Substitutions in a minibinder against an OB-fold protein from Pseudanabaena

Target, a tRNA/helicase-type nucleic acid binding OB-fold, possibly one domain of a larger protein: MDIKIVGTVEYIDIGTGAWAIATDTQEQYEIWQPAPEGILQDGLKVSVTAKVREDVMSFTMIGDVVEVEDFQISS

Starting binder, 77 residues: SLLKRRVRKFRKRLRRNEELFRAFLPYLVDRAERGELSPEEEVAYRGLLRAMEAAGAGPEGVSVEVFVRYVEEVLNQ

The predicted pose of the binder on its target:
Amino acid sequence: MDIKIVGTVEYIDIGTGAWAIATDTQEQYEIWQPAPEGILQDGLKVSVTAKVREDVMSFTMIGDVVEVEDFQISS
Amino acid sequence: SLLKRRVRKFRKRLRRNEELFRAFLPYLVDRAERGELSPEEEVAYRGLLRAMEAAGAGPEGVSVEVFVRYVEEVLNQ
Repeated sequence: MDIKIVGTVEYIDIGTGAWAIATDTQEQYEIWQPAPEGILQDGLKVSVTAKVREDVMSFTMIGDVVEVEDFQISS
Repeated sequence: SLLKRRVRKFRKRLRRNEELFRAFLPYLVDRAERGELSPEEEVAYRGLLRAMEAAGAGPEGVSVEVFVRYVEEVLNQ
């Protein structure tokens, strides 16, 4: 089941580095790699279609981990 | 706070995924030995230390439920 996330892409300096989408409700979603070309830009405002990945071994503690299927730049 | 929210959400993932929990504990110990704990990881590590003491065992003898309980106690200090 796909979910829609609207937020701002952020680079988070944890371990070797991680990418997340931060929403206006202060939720954060870790972007699982590999990701669509162009999304990994700190500060990029996006609307994203993604799947929550509960099966991945991420220890970043950012939030739910999502596999981005598609995105559109917004703002 | 953002720290409490992150730690609590991760605890939910650990309860749902035993394989993740079992891989996380050695990762956490390794990060502690390197002196590289993030604030969130430090809360988890302090919870682990309490859980190991309570269980009388190393990380492999700590259940996810005991770990989660002590992590919550650390969060509430």

The site on the target consisted of a strand bearing Q26, E27 and Q28 and a loop running from E54 to V65. That loop offered hydrophobic side chains (M57, F59, M61), acidic ones (E54, D64) and accessible backbone. The binder's first helix ran along the strand and loop, its second gathered around the target's F59, and its third reached the target's M61. All structures and changes in binding described here were computed, and none was measured. Substitutions always refer to the binder, and each mutant was made from, and compared with, the best design so far.

The first mutant, F10L with N17W and L20Q, was predicted to impair binding severely. Binder F10 and L20 had lain against the target's F59, with M61 and M57 respectively, while binder N17 had hydrogen-bonded to the backbone of target E54. No reliable bound structure emerged. A polar glutamine among hydrophobic groups and a bulky tryptophan at a small polar position were both plausible liabilities.

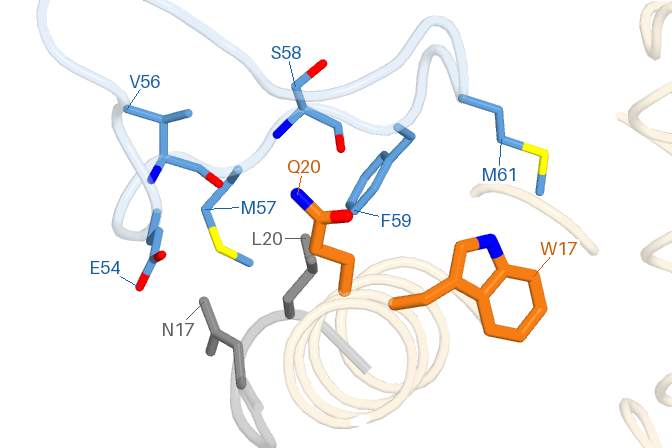
L20Q and N17W laid onto the earlier pose near target E54, M57, F59 and M61, with old side chains gray, new ones orange and target residues blue. Dashes in these pictures mark polar contacts in a single prediction; only those that persist from model to model count as bonds in the text.

R5H, R13V and R16N together were predicted to destabilize the complex greatly. Binder R5 had hydrogen-bonded to the target backbone at Q26, and R13 at V56 and S58, while R16 only grazed target E54. The mutant's placement was uncertain, but valine cannot donate a side-chain hydrogen bond, and removing these arginines also took positive charge away from an acidic surface.

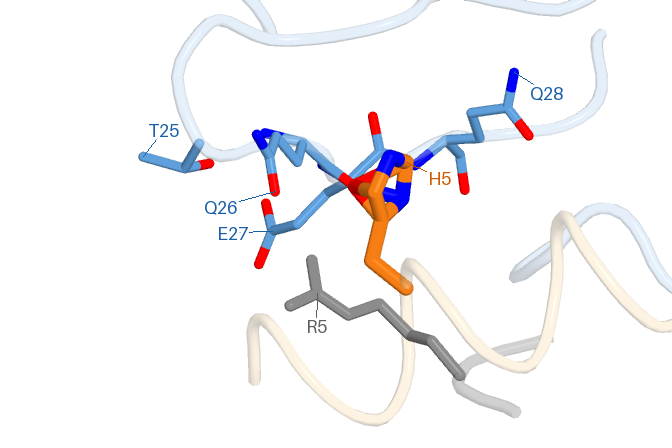
R5H beside target T25, Q26, E27 and Q28.

For L20F, F24Y and P26A, the prediction was much weaker binding. Binder L20 and F24 had flanked the target's F59, whereas P26 made no lasting contact. A larger ring and an added hydroxyl may have disturbed that hydrophobic cluster, though there was no trustworthy pose in which to check.

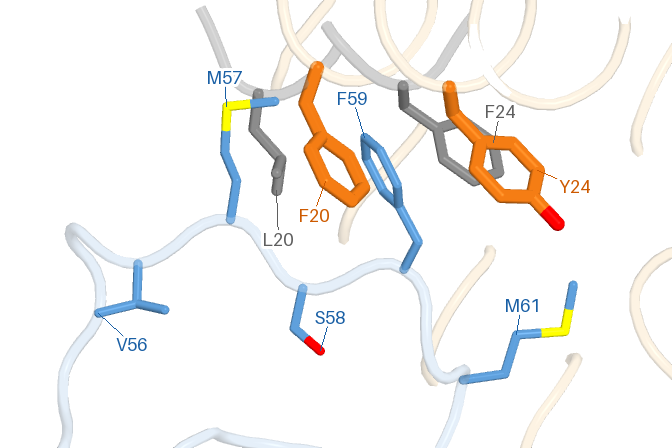
L20F and F24Y around target M57, F59 and M61.

Combining R6M, E19L and E40T was predicted to impair binding. Binder R6 had hydrogen-bonded to target Q28 and, like binder E40, rested against target M61. Binder E19 had merely brushed target M57. The new arrangement could not be modelled with confidence, but methionine would keep arginine's greasy stem while giving up its hydrogen-bonding tip.

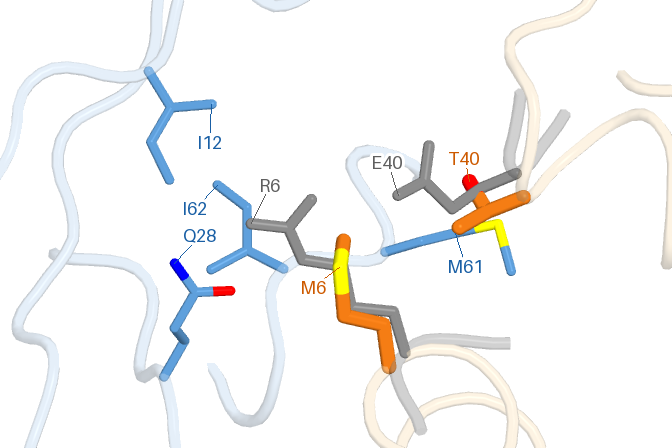
R6M and E40T near target I12, Q28, M61 and I62.

A mutant carrying R6S, R16Q and L20I was predicted to destabilize the complex. Its binding mode was unresolved. Serine was probably too short to replace binder R6 against target Q28 and M61, glutamine removed a charge near target E54, and isoleucine changed the shape presented to target M57 and F59. Any of these could have contributed.

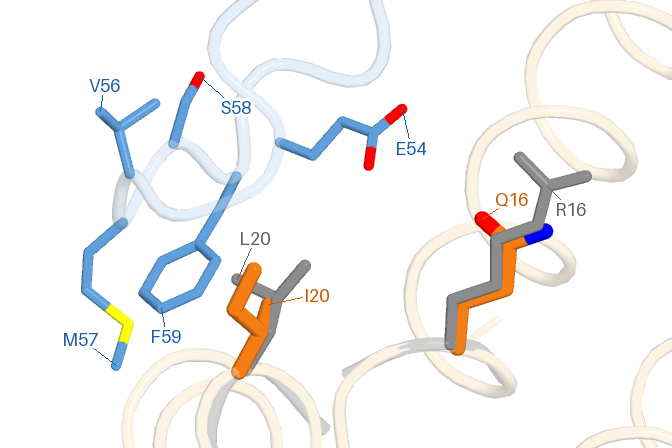
L20I and R16Q near target E54, M57 and F59.

R5F alone was predicted to improve binding. The arginine's hydrogen bond to the backbone of target Q26 gave way to a ring lying across target E27 and Q28, and binder L2 also came against Q28. Binder K9 lost its salt bridge to target E27 but settled against target D64. Even polar side chains have nonpolar stems, and covering them was apparently worth more than the lost polar contacts. This mutant became the best design so far.

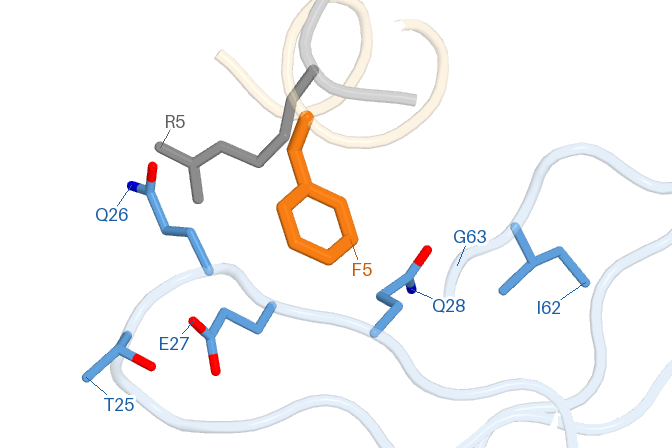
R5F against target Q26, E27 and Q28.

With R13H, A23L and E40I, predicted binding was greatly impaired, and no dependable pose was found. Binder A23 had touched target F59, and E40 had touched target M61, so crowding was possible at either. Histidine also seemed a poor replacement for binder R13, whose long side chain had reached the target backbone at V56 and S58.

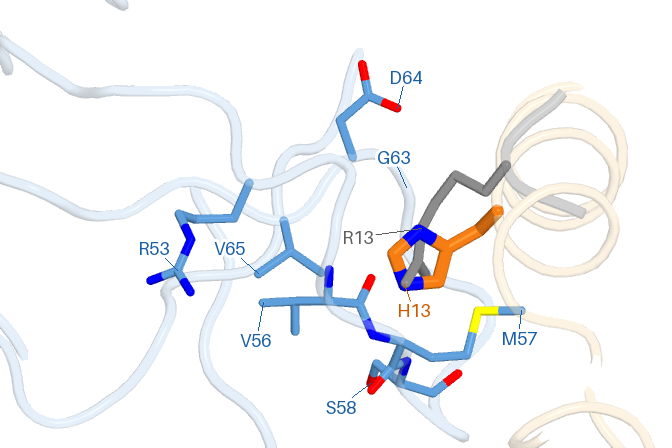
R13H near target V56, M57 and S58.

The single substitution L20M was predicted to destabilize the complex. Methionine still met target M57 and F59, but binder A23 lost contact with F59. Since both side chains are hydrophobic, leucine's compact, branched shape probably fitted better than a flexible straight chain.

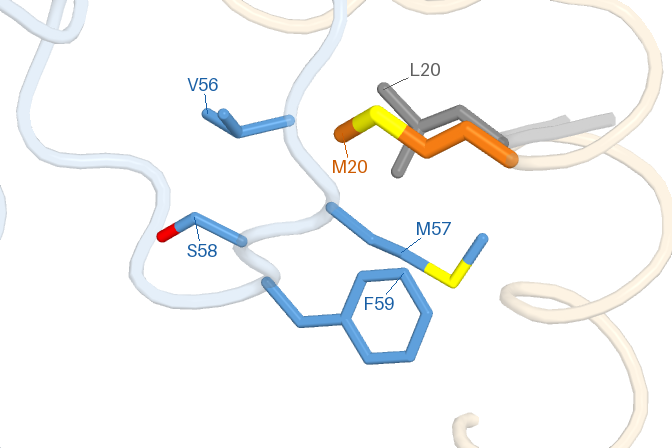
L20M against target M57 and F59.

F24M was predicted to impair binding. The phenylalanine had spanned target F59 and M61, whereas methionine touched M57 and F59 in a shifted pose. Binder Y27 now reached target M57, and binder L28 and E40 reached F59. At the other end, binder L2 and F5 left target Q28, and binder K9 no longer lay against target D64. An aromatic ring at position 24 seemed to help hold the whole binder in register.

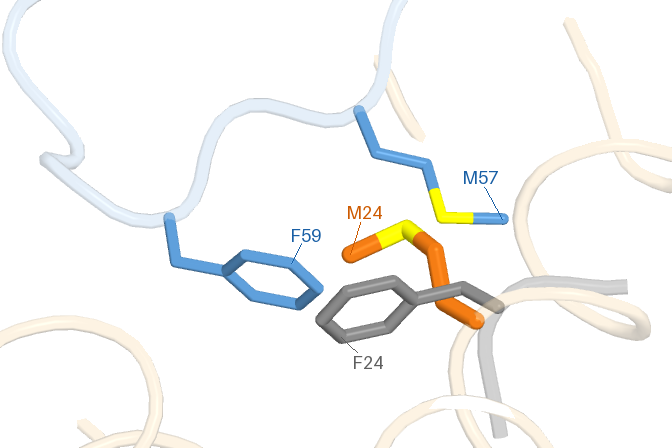
F24M near target M57 and F59, with the old binder laid onto the new pose.

K9V, F24W and Y27W together were predicted to stabilize the complex substantially. Valine kept the lysine's contact with target G63 and D64, while binder K12 took over the salt bridge to D64. Both tryptophans lay against target F59, although position 24 no longer reached target M61. Binder V7 gained contact with M61, and binder R13 lost its hydrogen bond to target V56. Broader rings around F59 and a compact side chain over the glycine plausibly gave a closer fit, but their shares could not be separated. All three were carried forward.

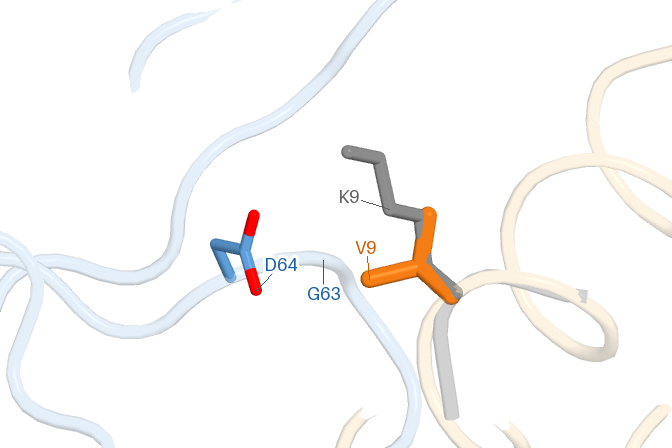
K9V against target G63 and D64.

Adding R11L, E19L and E40T was predicted to improve binding. Position 11 stayed clear of the target, position 19 still only skimmed target M57, and threonine sat against target M61 as glutamate had. Binder R13 regained its bond to target V56, while binder V7 left M61 and binder F10 and A23 left target F59. These contacts did not clearly explain the gain. E19L and E40T had earlier accompanied R6M, which now looked the likelier cause of that loss, though the background differed. This became the best design so far.

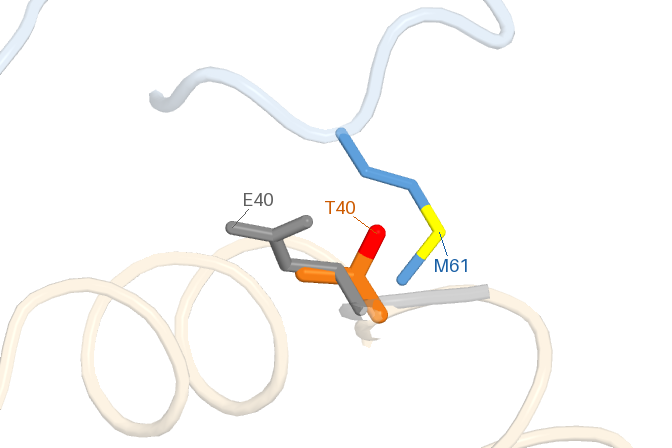
E40T beside target M61.

Restoring the original residues with F5R, V9K and W24F was predicted to destabilize the complex markedly. Arginine touched target Q26 instead of E27 and Q28, and binder L2 left Q28. Lysine paired with target E27, but binder K12 lost its salt bridge to target D64. Binder F24 regained target M61 and binder F10 regained F59, evidently without making up the difference.

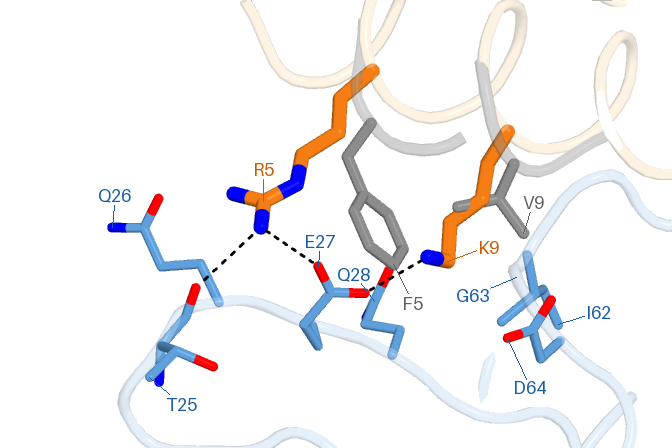
F5R and V9K near target Q26, E27, Q28, G63 and D64.

On its own, K12V was predicted to impair binding. The lysine had formed a salt bridge with target D64, and valine made no persistent contact. With nothing else substituted, this was good evidence for the value of that charge pair.

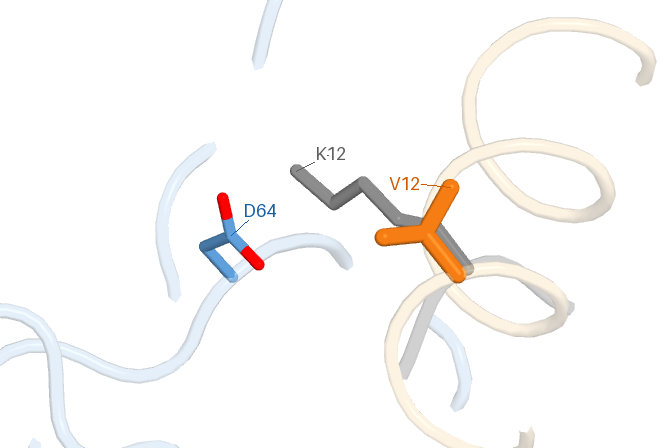
K12V near target D64.

A large predicted loss of binding followed F5Q, R16K and E41K. Binder F5 had covered target E27 and Q28, binder R16 had by now formed a salt bridge with target E54, and binder E41 lay at the fringe of target M61. Glutamine lacked the ring's flat surface and lysine had less reach than arginine, but the pose was too uncertain to assign blame.

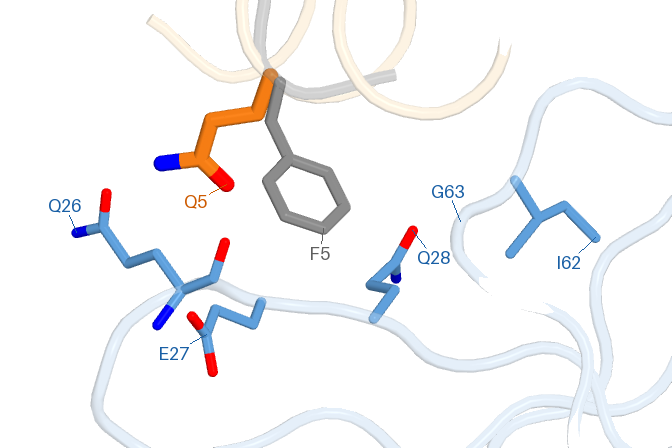
F5Q laid onto the earlier pose near target Q26, E27 and Q28.

R6Q, F10Y and L19K were predicted to destabilize the complex severely, leaving no credible bound model. Binder R6 had bonded to target Q28 while lying along M61 and I62, and binder F10 had also rested on M61. A shorter side chain and an extra hydroxyl may have disrupted that patch. Binder L19 had made only glancing contact with target M57.

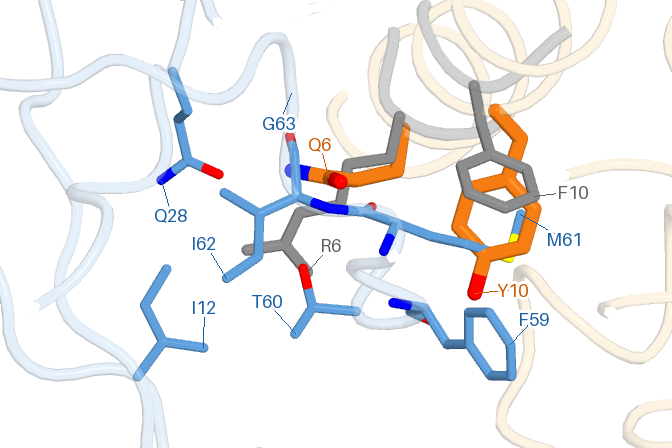
F10Y and R6Q laid onto the earlier pose near target Q28, F59, M61 and I62.

The reversions V9K, W24F and T40E were predicted to impair binding greatly. Lysine formed salt bridges with target E27 and D64, yet binder K12 lost D64 and binder L2 and F5 left target Q28. Binder F24 touched target F59 and M61, and binder F10 returned to F59, while glutamate only grazed target I14 and M61. K12 had lost its partner both times K9 and F24 returned, suggesting that the lysines competed for D64 or that the fit had changed. Retaining binder W27 was not enough in either case.

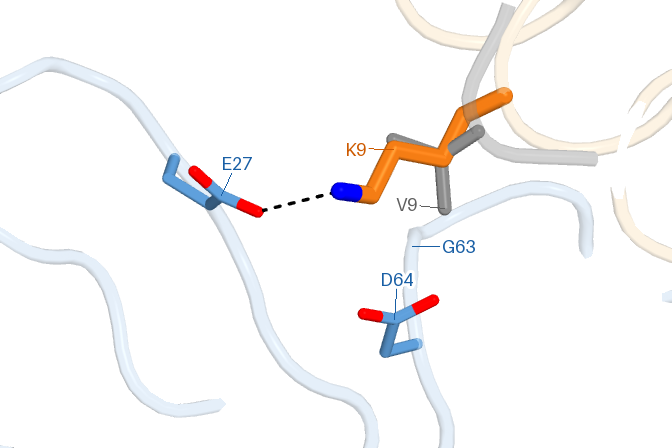
V9K near target E27, G63 and D64.

E41K by itself was predicted to destabilize the complex sharply, and the binder could no longer be placed reliably. The glutamate's marginal contact with target M61 did not explain this. It may have supported the binder's own fold, since acidic residues suit the beginning of a helix. This substitution might also have accounted for the earlier loss with F5Q and R16K.

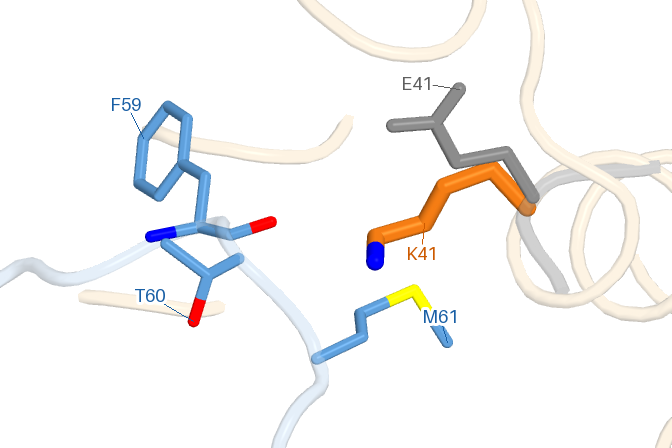
E41K laid onto the earlier pose near target F59, T60 and M61.

For F10G, R13K and E41S, the prediction was severely impaired binding, with no well-defined pose. Glycine removed the ring against target M61 and tends to weaken helices. Lysine lacked the branched tip with which binder R13 had bonded to the backbone of target V56 and S58, and binder E41 was again replaced. The effects could not be disentangled.

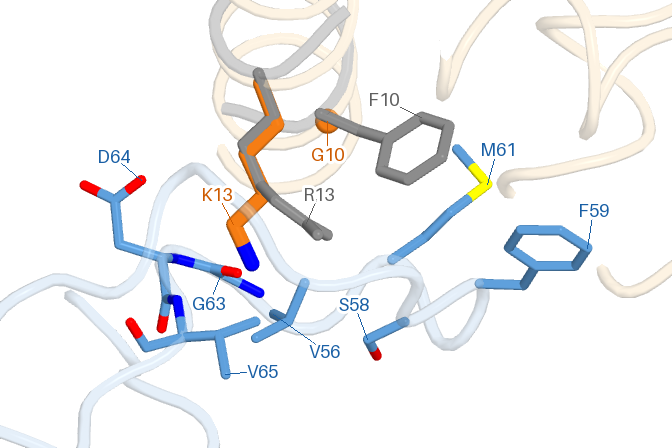
R13K and F10G laid onto the earlier pose near target V56, S58, F59 and M61.

The best design overall carried R5F, K9V, R11L, E19L, F24W, Y27W and E40T. It had a confidently modelled interface and was predicted to bind much better than the starting design.

Its sequence: SLLKFRVRVFLKRLRRNELLFRAWLPWLVDRAERGELSPTEEVAYRGLLRAMEAAGAGPEGVSVEVFVRYVEEVLNQ

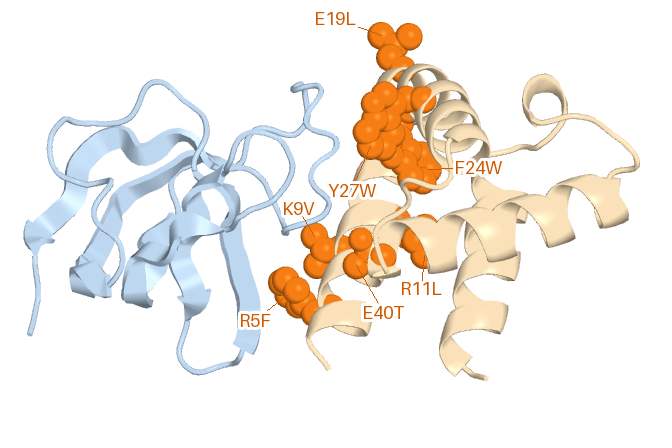
The whole final complex, with the target pale blue, the binder pale orange and side chains that differ from the start as orange spheres.

For this target, the predictions favored a hydrophobic enclosure around its F59, built from binder L20 and large aromatics at 24 and 27, with binder F10 and T40 against its M61. They favored a ring at binder position 5, helped by L2, over the target's E27 and Q28, and a small hydrophobic residue at 9 over its G63 and D64. Polar contacts surrounded these, with binder R6 bonding to target Q28, K12 pairing with D64, R16 pairing with E54, and R13 and N17 bonding to the loop's backbone.

The clearest things to avoid, each predicted to impair binding by itself, were methionine at binder position 20 or 24, valine at 12 and lysine at 41. Every mutant that replaced binder R6, F10 or R13, or restored K9, also had poorer predicted binding, but always alongside other substitutions, so those preferences were less certain.